# Mutational analysis of a nanobody designed against HigB

The target is the mRNA interferase HigB from Pseudomonadota.

Target sequence: MHVITHARITEASQKWPHAQSALDGWYRIIKANDPKDFAAMKALFPAVDKVGKFYVFDIGGNKIRLIAVVMYKAKKVYIRHVLTHKEYDNENWKEG

Starting nanobody, numbered sequentially along the chain: EVQLVESGGGLVQAGGSLRLSCVASGIITNNNLLAWYRQPPGNERDWVATIIDDILDYADSVKGRFTVSRDNAKNTLYLQMNSLEPEDTATYYCWDNDRQIWGQGTLVTVSS

Backbone model:
């Protein structure tokens, strides 16, 4: 699938250098695979959760949450937020 | 239940312009992922453009010629199509990714 955009991964890696390897791992797995639905996505990322329309990925052993919207037909993943565990629990990211 | 209705399709000469509209019967916000697709005659439905928040994403074949936009106050998604080519001939569909629904489509025919 195509990630829109890789710049969000680069920015998050600069902000949290300790998460760089995990963020790169997530990016490579998404780029190398074309899951067709949530069940297929969960096979790639067993800890992924779906909250309404949002896909919530656990990065770096639950330290970072990557929130995306997925278009399966277009093979696109739109990164919406990359948050700390604390920011995620605040739930402001659900607005919109 | 929310419905999507496209309009603005028609016959246009190559090099011409059209503006498509997609009116939703429900509320659209910046956080909604909305898209345009097109289905050329005898072919599969192909992705054209996406709008979500301030992100605009285009297929390479339409980049620089097509512009996606929305007016949330009118619950309307737009596709401005400029410099139309015969290869742009297709039925154009709007897609609401959040609700997983299609519009009924509007036919665009570009003649040489």
């Amino acid at each position: 699938m195509h990630v829109i955009t890789h710049a969000r991964i680069t920015e998050a890696s600069q902000k949290w250098p300790h998460a760089q390897s995990a963020l790169d791992g997530w990016y490579r797995i998404i780029k190398a695979n074309d899951p067709k639905d949530f069940a297929a996505m969960k096979a790639l990322f067993p800890a992924v959760d779906k909250v309404g329309k949002f896909y919530v990925f656990d990065i770096g052993g639950n330290k970072i949450r990557l929130i995306a919207v997925v278009m399966y037909k277009a093979k696109k993943v739109y990164i919406r937020h990359v948050l700390t565990h604390k920011e995620y629990d605040n739930e402001n990211w659900k607005e919109g | 239940e929310v419905q999507l209705v496209e309009s603005g399709g028609g016959l246009v000469q190559a090099g011409g312009s059209l503006r498509l509209s997609c009116v939703a019967s429900g509320i659209i916000t910046n956080n909604n992922l909305l898209a345009w697709y097109r289905q050329p005659p005898g072919n599969e439905r192909d992705w054209v453009a996406t709008i979500i928040d301030d992100i605009l994403d285009y297929a390479d074949s339409v980049k620089g010629r097509f512009t996606v936009s929305r007016d949330n106050a009118k619950n309307t998604l737009y596709l401005q199509m400029n410099s139309l080519e015969p290869e742009d001939t297709a039925t154009y569909y709007c897609w609401d990714n959040d609700r997983q629904i299609w519009g009924q489509g509007t036919l665009v025919t570009v003649s040489s």

No binder described here has been made or assayed; all structures and binding effects are computed predictions.

## p.Ile52Arg/p.Asp57Trp/p.Asn97Glu

In predicted binding, this variant is severely impaired. In the parent sequence, the best design so far, Ile52 lies against target Val69, Tyr78 and Arg80, Asp57 forms a salt bridge with target Lys76, and Asn97 hydrogen-bonds to the target's Val70 backbone. The variant has no reliable pose, but repulsion from Arg80 and loss of the salt bridge are plausible causes.

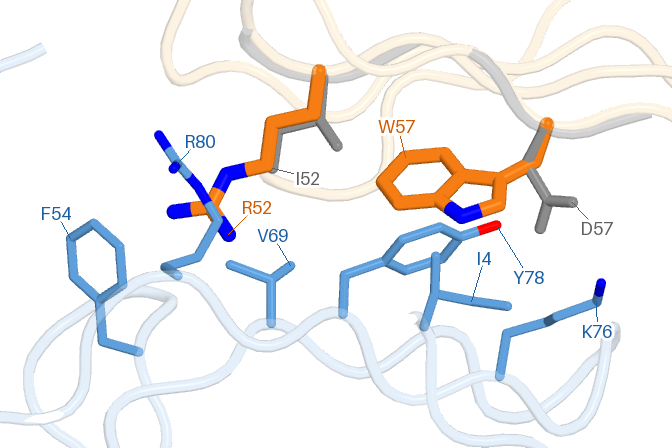
Mutations p.Asp57Trp/p.Ile52Arg are overlaid on the parent pose, with old side chains gray, new ones orange, and target residues, including Lys76, Tyr78 and Arg80, blue. The close-ups each come from a single predicted structure, whose polar contacts are dashed; only those that persist from model to model count as bonds in the text.

## p.Leu33Lys/p.Asp53Tyr/p.Asp98Glu

These mutations yield a far looser predicted binder. Parent Leu33 sits against target Val69, Met71 and Tyr78, while Asp53 and Asp98 pair with target Arg80 and Lys53, respectively. The new contacts are uncertain, although burying a charged lysine in that hydrophobic patch is probably costly.

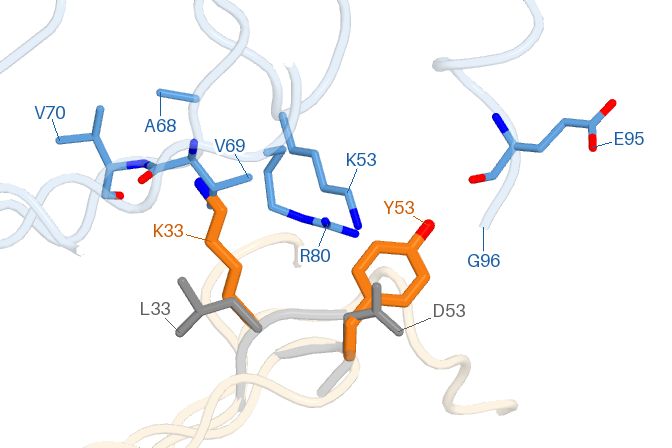
Mutations p.Leu33Lys/p.Asp53Tyr appear on the parent pose with target Val69 and Arg80.

## p.Asn31His/p.Asp53Gly/p.Ile55Val

Modelled binding after these mutations is better than that of the parent sequence. In CDR1, His31 keeps the hydrogen bonds to target Lys53 and the Glu95 backbone but gives up that to Arg80. It adds a bond to the target's Gly96 backbone and rests against Glu95 and Gly96. In CDR2, Gly53 loses the salt bridge to target Arg80, and Val55 preserves contact with target Tyr78.

The histidine ring's broader contact may outweigh the losses at Arg80, though no mutation is isolated. This variant becomes the parent sequence.

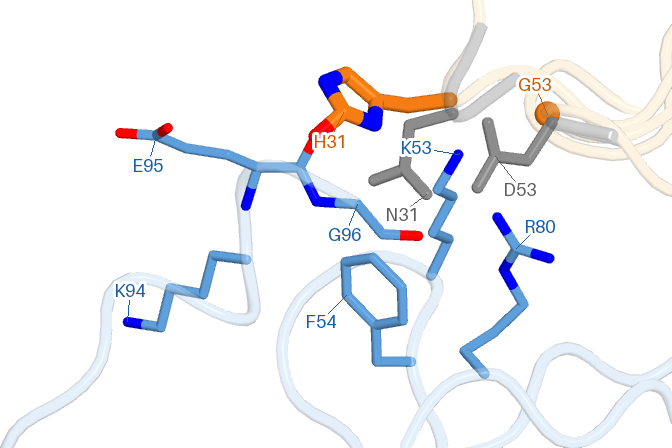
Mutations p.Asn31His/p.Asp53Gly are shown with target Lys53, Arg80, Glu95 and Gly96.

## p.Leu33Thr/p.Thr50Asn/p.Asn97Tyr

Compared with the parent sequence, this variant shows a large loss of predicted affinity. Parent Leu33 and Thr50 both contact target Tyr78, the latter with a hydrogen bond. No dependable complex emerges; reduced hydrophobic cover and a bulky tyrosine beside the target's Val70 backbone may both contribute.

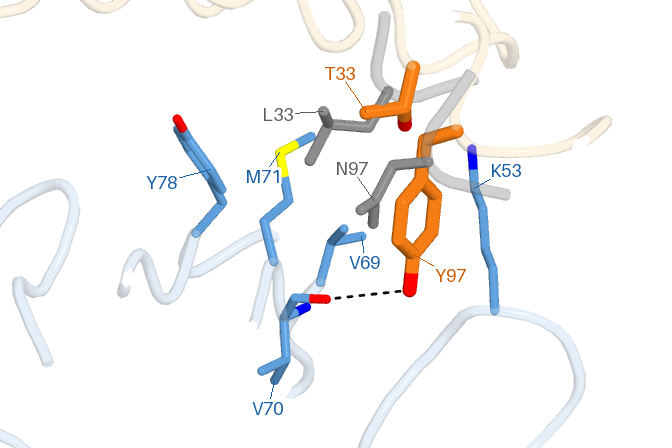
Mutations p.Asn97Tyr/p.Leu33Thr are shown with target Val70, Met71 and Tyr78.

## p.Leu33Asn/p.Val55Arg/p.Asp57Gln

This combination is a major downgrade to computed binding. All the replaced residues touch target Tyr78, and Asp57 also hydrogen-bonds to it. The variant cannot be placed reliably, but it presumably suffers from more polar groups around that ring and from losing the charge opposite target Lys76.

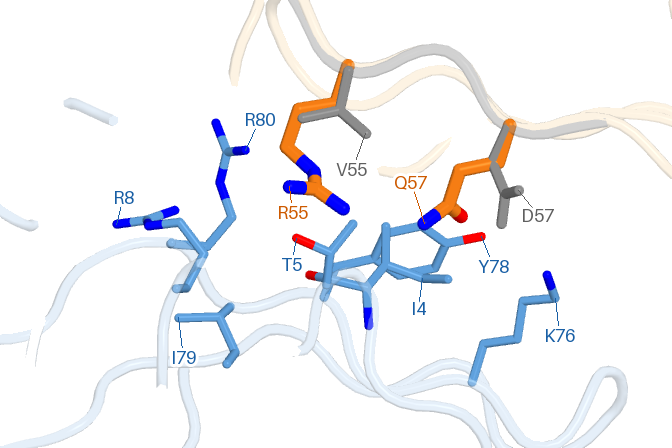
Mutations p.Asp57Gln/p.Val55Arg appear on the parent pose with target Ile4, Lys76 and Tyr78.

## p.Leu33Arg/p.Asn97Ser/p.Asp98Arg

Binding of this variant is predicted to be greatly impaired. Arginines replace the hydrophobic Leu33 and the acidic Asp98, the partner of target Lys53. With no trustworthy pose, repulsion from that lysine and an unfavorably buried charge remain inferences.

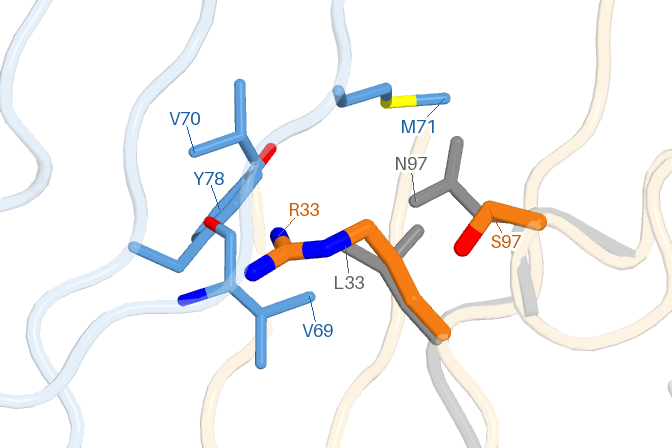
Mutations p.Leu33Arg/p.Asn97Ser appear on the parent pose with target Val69, Val70 and Met71.

## p.Leu33Gly/p.Gly53Pro/p.Asn97His

These mutations yield a binder predicted to be roughly equivalent to the parent sequence, which is retained. Gly33 gives up leucine's hydrophobic contacts. However, the Pro53 backbone hydrogen-bonds to target Arg80, and His97 keeps the bond to target Val70 while adding contact with Met71.

Elsewhere, binder Tyr37 shifts from target Met71 to Lys73, and binder Thr50 reaches Met71. Binder His31 and Asp57 lose their packing against target Gly96 and Ile4, respectively. The gains appear to offset the losses, so Leu33 is dispensable in at least this setting.

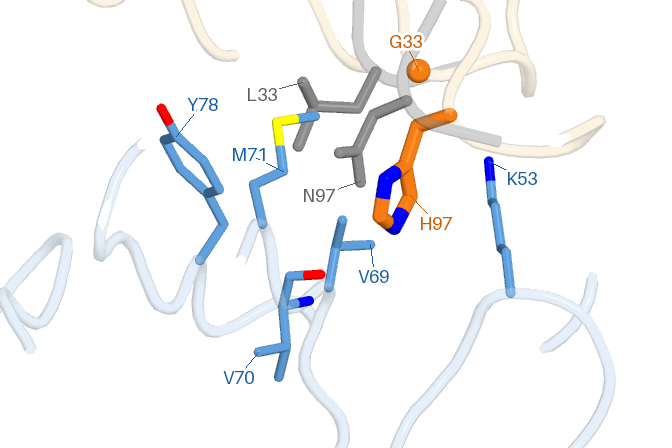
Mutations p.Asn97His/p.Leu33Gly are shown with target Val69, Val70, Met71 and Tyr78.

## p.Ile52Gly/p.Gly53Gln/p.Asn97Lys

Expected binding after these mutations is far worse than that of the parent sequence. Glycine removes the side chain that spans target Val69, Tyr78 and Arg80, and lysine may be too long to reproduce asparagine's bond to target Val70. The resulting geometry is unresolved.

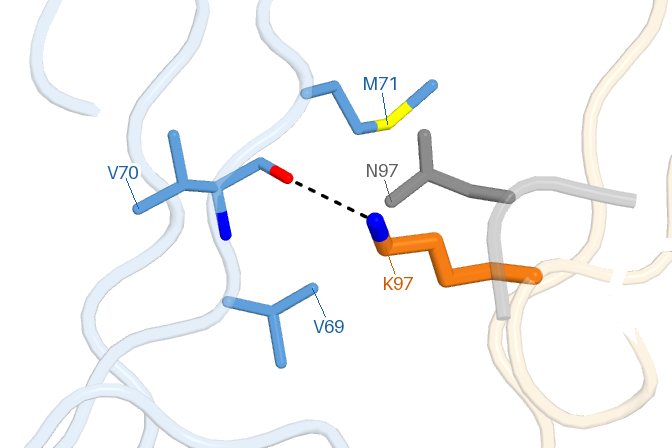
Mutation p.Asn97Lys is shown with target Val69, Val70 and Met71.

## p.Asn32Thr/p.Thr50Asp/p.Ile52Pro

Relative to the parent sequence, this variant shows a steep drop in computed affinity. Binder residue 32 stays peripheral. Asp50 keeps a hydrogen bond to target Tyr78, trades packing there for Met71, and gains a salt bridge to Lys76, while binder Tyr37 reaches target Lys73.

Pro52, however, retains only target Tyr78, losing Val69 and Arg80. Binder Leu33 also loses Val69, and His31 separates from target Glu95. Proline may distort CDR2; whatever the cause, the added salt bridge does not compensate.

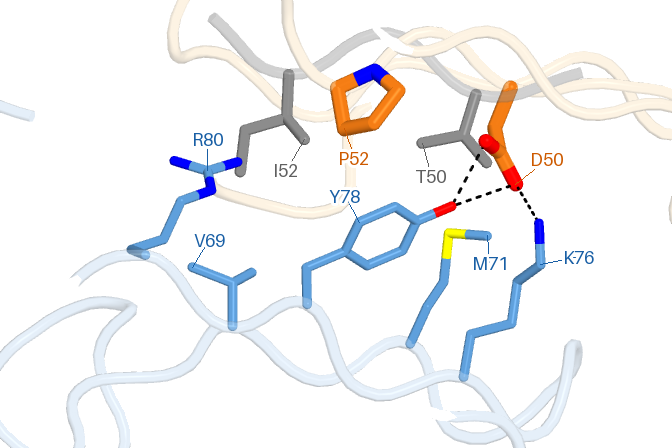
Mutations p.Thr50Asp/p.Ile52Pro are shown with target Val69, Lys76, Tyr78 and Arg80.

## p.Asn30Asp/p.Thr50Ala/p.Gly53Ser

This combination is an upgrade to predicted binding. Ser53 hydrogen-bonds to target Arg80, which glycine only grazes. Ala50 gives up threonine's hydrogen bond and close packing with target Tyr78, and binder Val55 also eases off that ring. Meanwhile, binder Ala35 gains contact with target Met71, and Tyr37 with target Lys73. Binder residue 30 makes no persistent contact before or after.

The smaller alanine may let its neighbors settle closer while serine secures Arg80, but the contributions cannot be separated. This variant becomes the parent sequence.

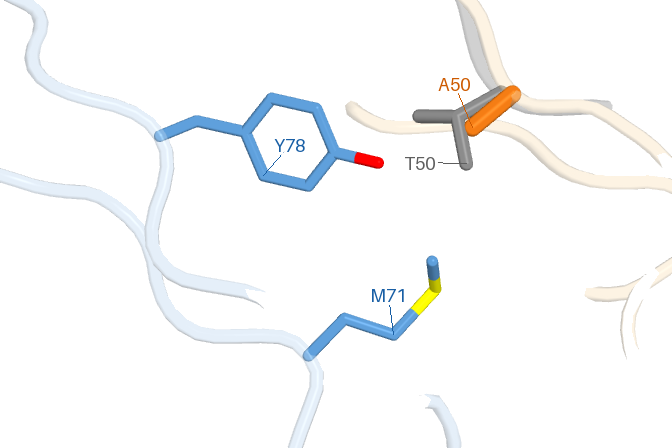
Mutation p.Thr50Ala is shown with target Met71 and Tyr78.

## p.Leu33Phe/p.Ile52Phe/p.Asp57Ala

In modelled binding, this variant is heavily impaired. Parent Leu33 and Ile52 share target Val69 and Tyr78, where two phenyl rings may crowd each other. Alanine also cannot make the polar bonds of Asp57 to target Lys76 and Tyr78. No credible pose distinguishes these explanations.

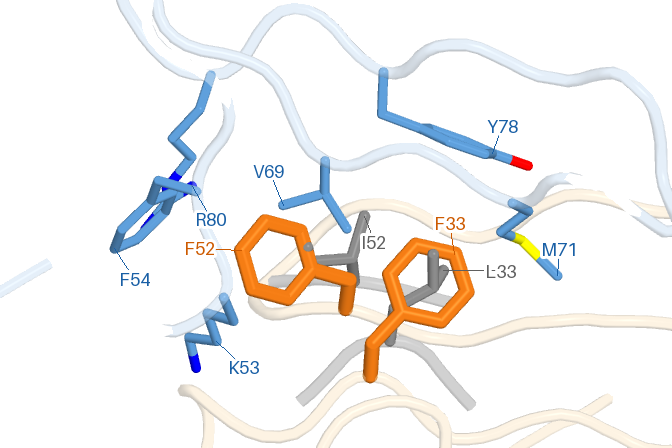
Mutations p.Ile52Phe/p.Leu33Phe are shown with target Val69, Met71, Tyr78 and Arg80.

## p.Leu33Ile/p.Asn97Gly/p.Asp98Ser

These mutations are expected to yield a much looser binder. CDR3 loses the side chains that engage target Val70, Met71 and Lys53, and isoleucine changes the branching at binder position 33. The binding mode is uncertain, but a more flexible, poorly anchored CDR3 could explain the result.

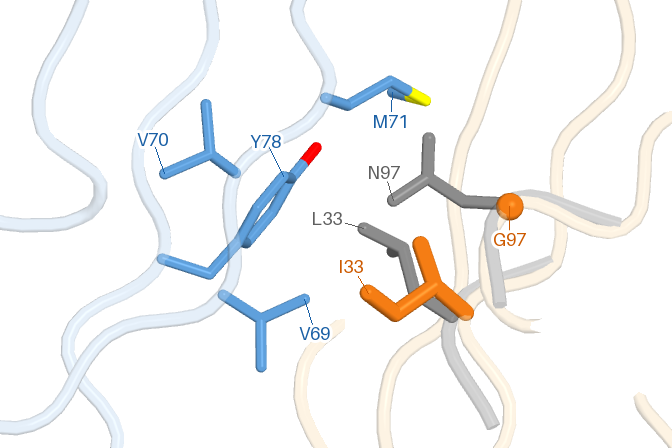
Mutations p.Leu33Ile/p.Asn97Gly appear on the parent pose with target Val69, Val70 and Met71.

## p.Ser53Val/p.Asn97Thr/p.Asp98Trp

Predicted binding after these mutations is much worse than that of the parent sequence. Val53 loses the hydrogen bond to target Arg80. Thr97 exchanges target Val70 and Met71 for Val69, and Trp98 abandons the salt bridge to target Lys53 to lie against Val69 and Arg80.

Binder His31 also loses its bond to target Lys53, and binder Ala35 and Tyr37 leave target Met71. The new packing seems a poor substitute for the polar bonds that position the loops.

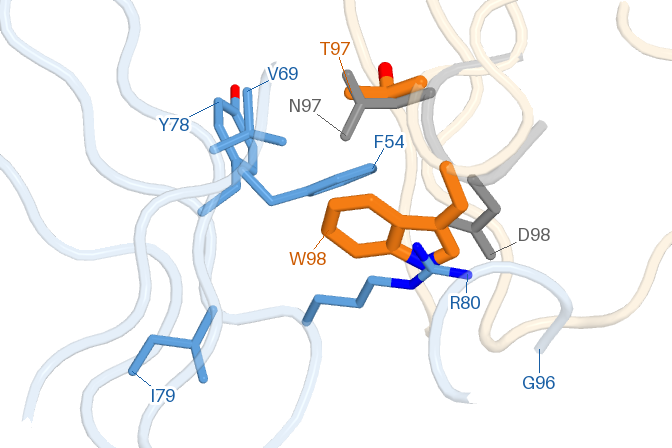
Mutations p.Asp98Trp/p.Asn97Thr are shown with target Val69 and Arg80, with the parent overlaid on the variant's pose.

## p.Ala50Lys/p.Asp57Gly/p.Asn97Asp

Against the parent sequence, this variant shows a large loss of modelled affinity. Lysine adds bulk where alanine only brushes target Met71 and Tyr78, and glycine removes the partner of target Lys76. Aspartate lacks asparagine's side-chain donor, which may break the bond to target Val70, although the new contacts cannot be assigned.

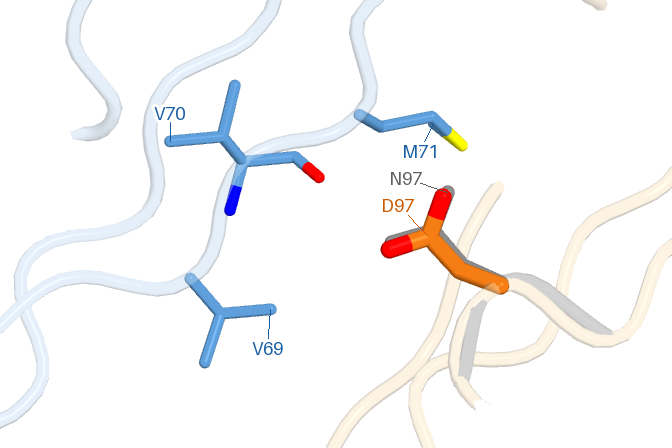
Mutation p.Asn97Asp appears on the parent pose with target Val69, Val70 and Met71.

## p.Asn32Lys/p.Leu33Arg/p.Ala50Gly

This set amounts to a severe downgrade in expected binding. Parent Asn32 and Ala50 make only marginal contact, whereas Leu33 covers target Val69, Met71 and Tyr78. No convincing complex results, possibly because positive charges now sit on that hydrophobic patch and near target Lys53.

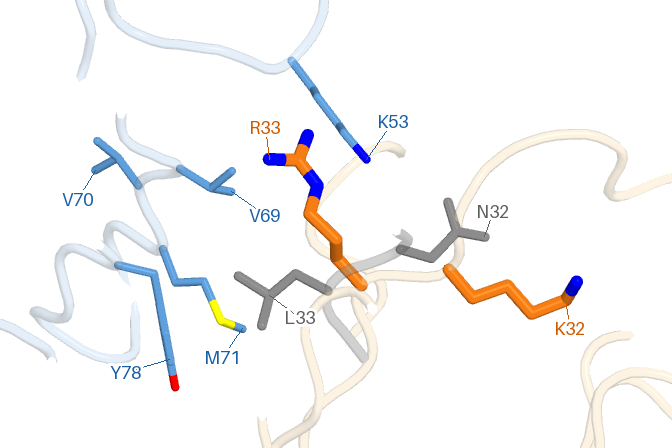
Mutations p.Leu33Arg/p.Asn32Lys are shown with target Lys53, Val69, Met71 and Tyr78.

## p.Asn32Val/p.Leu33Trp/p.Trp95Tyr

Computed binding is sharply impaired in this variant. Tryptophan may overfill the space that leucine occupies against target Val69, Met71 and Tyr78, while tyrosine offers less surface than binder Trp95 presents to target Lys73. The pose is too uncertain to confirm either effect.

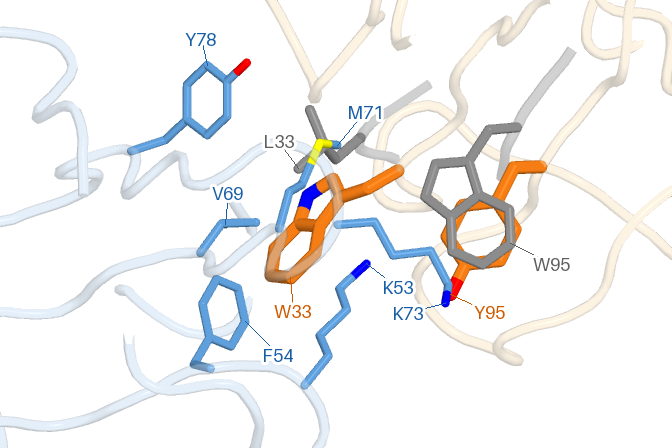
Mutations p.Leu33Trp/p.Trp95Tyr are shown with target Val69, Met71, Lys73 and Tyr78.

## p.Asp57Leu/p.Trp95Phe/p.Asn97Pro

Applied to the parent sequence, these mutations yield a far weaker predicted binder. Leucine cannot form the salt bridge to target Lys76, phenylalanine shrinks the ring facing target Lys73, and proline has no donor for the target's Val70 backbone. Any of these could matter, as the variant has no well-defined placement.

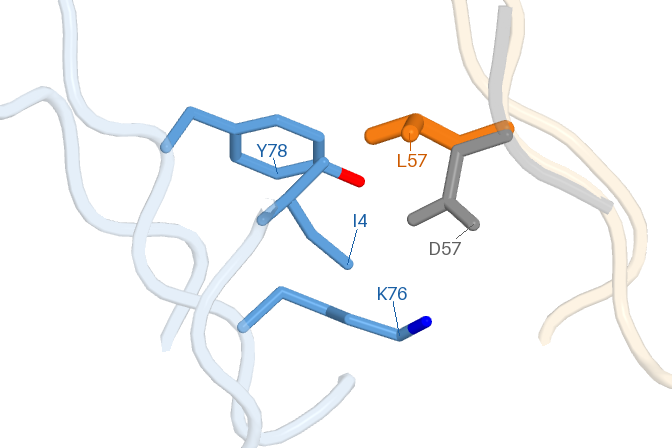
Mutation p.Asp57Leu appears on the parent pose with target Ile4, Lys76 and Tyr78.

## p.Ser53Glu/p.Asp57Tyr/p.Asn97Arg

Modelled binding after these mutations falls far below that of the parent sequence. Compact residues bonded to target Arg80, Lys76, Tyr78 and Val70 all become larger. Glutamate could in principle pair with Arg80, but no reliable structure supports this, and the added bulk may disrupt the fit.

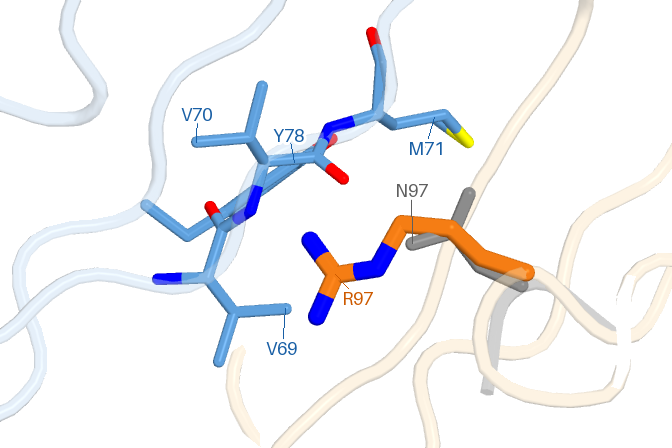
Mutation p.Asn97Arg appears on the parent pose with target Val70, Met71 and Tyr78.

## p.Val55Arg/p.Trp95Leu/p.Asp98Gln

Compared with the parent sequence, this variant shows a major loss of predicted affinity. It removes the aromatic surface against target Lys73 and the negative charge opposite target Lys53. Arginine also replaces a valine that skims target Arg80, so repulsion is possible, though the new arrangement is undetermined.

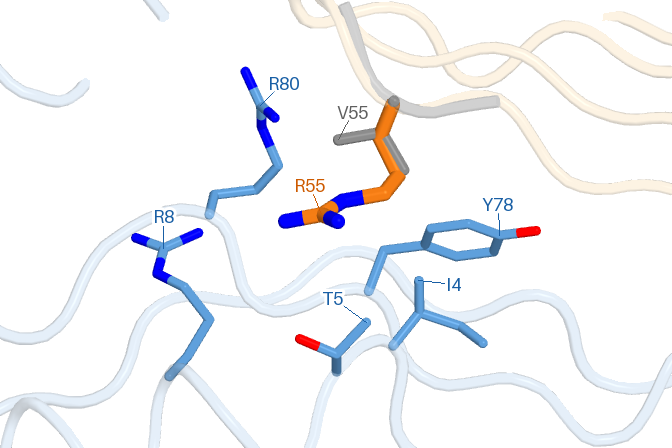
Mutation p.Val55Arg is shown with target Ile4, Arg8, Tyr78 and Arg80.

## Resulting design and target preferences

The best design is the p.Asn30Asp/p.Thr50Ala/p.Gly53Ser variant, which inherits His31 and Val55. It differs from the starting nanobody by p.Asn30Asp/p.Asn31His/p.Thr50Ala/p.Asp53Ser/p.Ile55Val and is predicted to bind far better, with a confidently modelled interface.

Final sequence: EVQLVESGGGLVQAGGSLRLSCVASGIITDHNLLAWYRQPPGNERDWVAAIISDVLDYADSVKGRFTVSRDNAKNTLYLQMNSLEPEDTATYYCWDNDRQIWGQGTLVTVSS

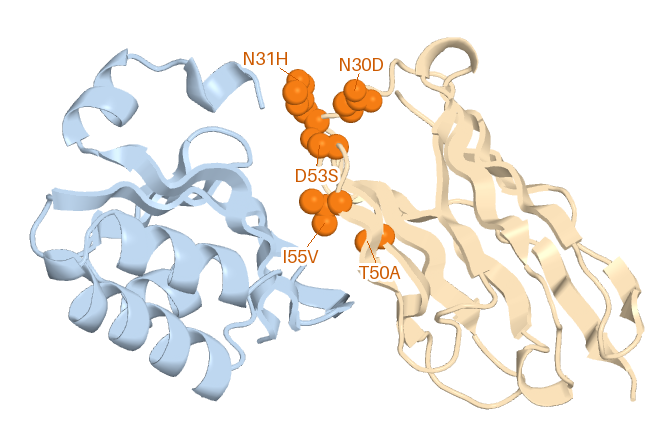
The final complex shows the target in pale blue and the binder in pale orange, with side chains that differ from the start as orange spheres.

The predictions favor medium-sized aliphatic residues, binder Leu33 and Ile52, over the hydrophobic strand surface formed by target Val69, Met71 and Tyr78. Binder Ala35, Tyr37 and Trp47 add cover for target Met71, and the rings of binder Tyr37, Trp95 and Trp102 meet target Lys73.

Around this core, they favor acids at binder positions 57 and 98, opposite target Lys76 and Lys53. Binder position 97 suits a side chain that hydrogen-bonds to the target's Val70 backbone, as asparagine and histidine both do. The preferred combination also has His31 against target Glu95 and Gly96, a small alanine at position 50, and Ser53 bonded to target Arg80, where a salt bridge is not required.

The predictions disfavor charged or aromatic residues at binder positions 33 and 52, glycine or proline at 52, a smaller side chain at 95, and loss of the polar bonds at 57, 97 and 98. Replacement of Leu33 is tolerated only as glycine alongside Pro53 and His97. Because every variant carries several mutations, these preferences are inferred from combinations. Overall, the modelled target favors a closely fitted hydrophobic center bordered by compact acidic and hydrogen-bonding side chains.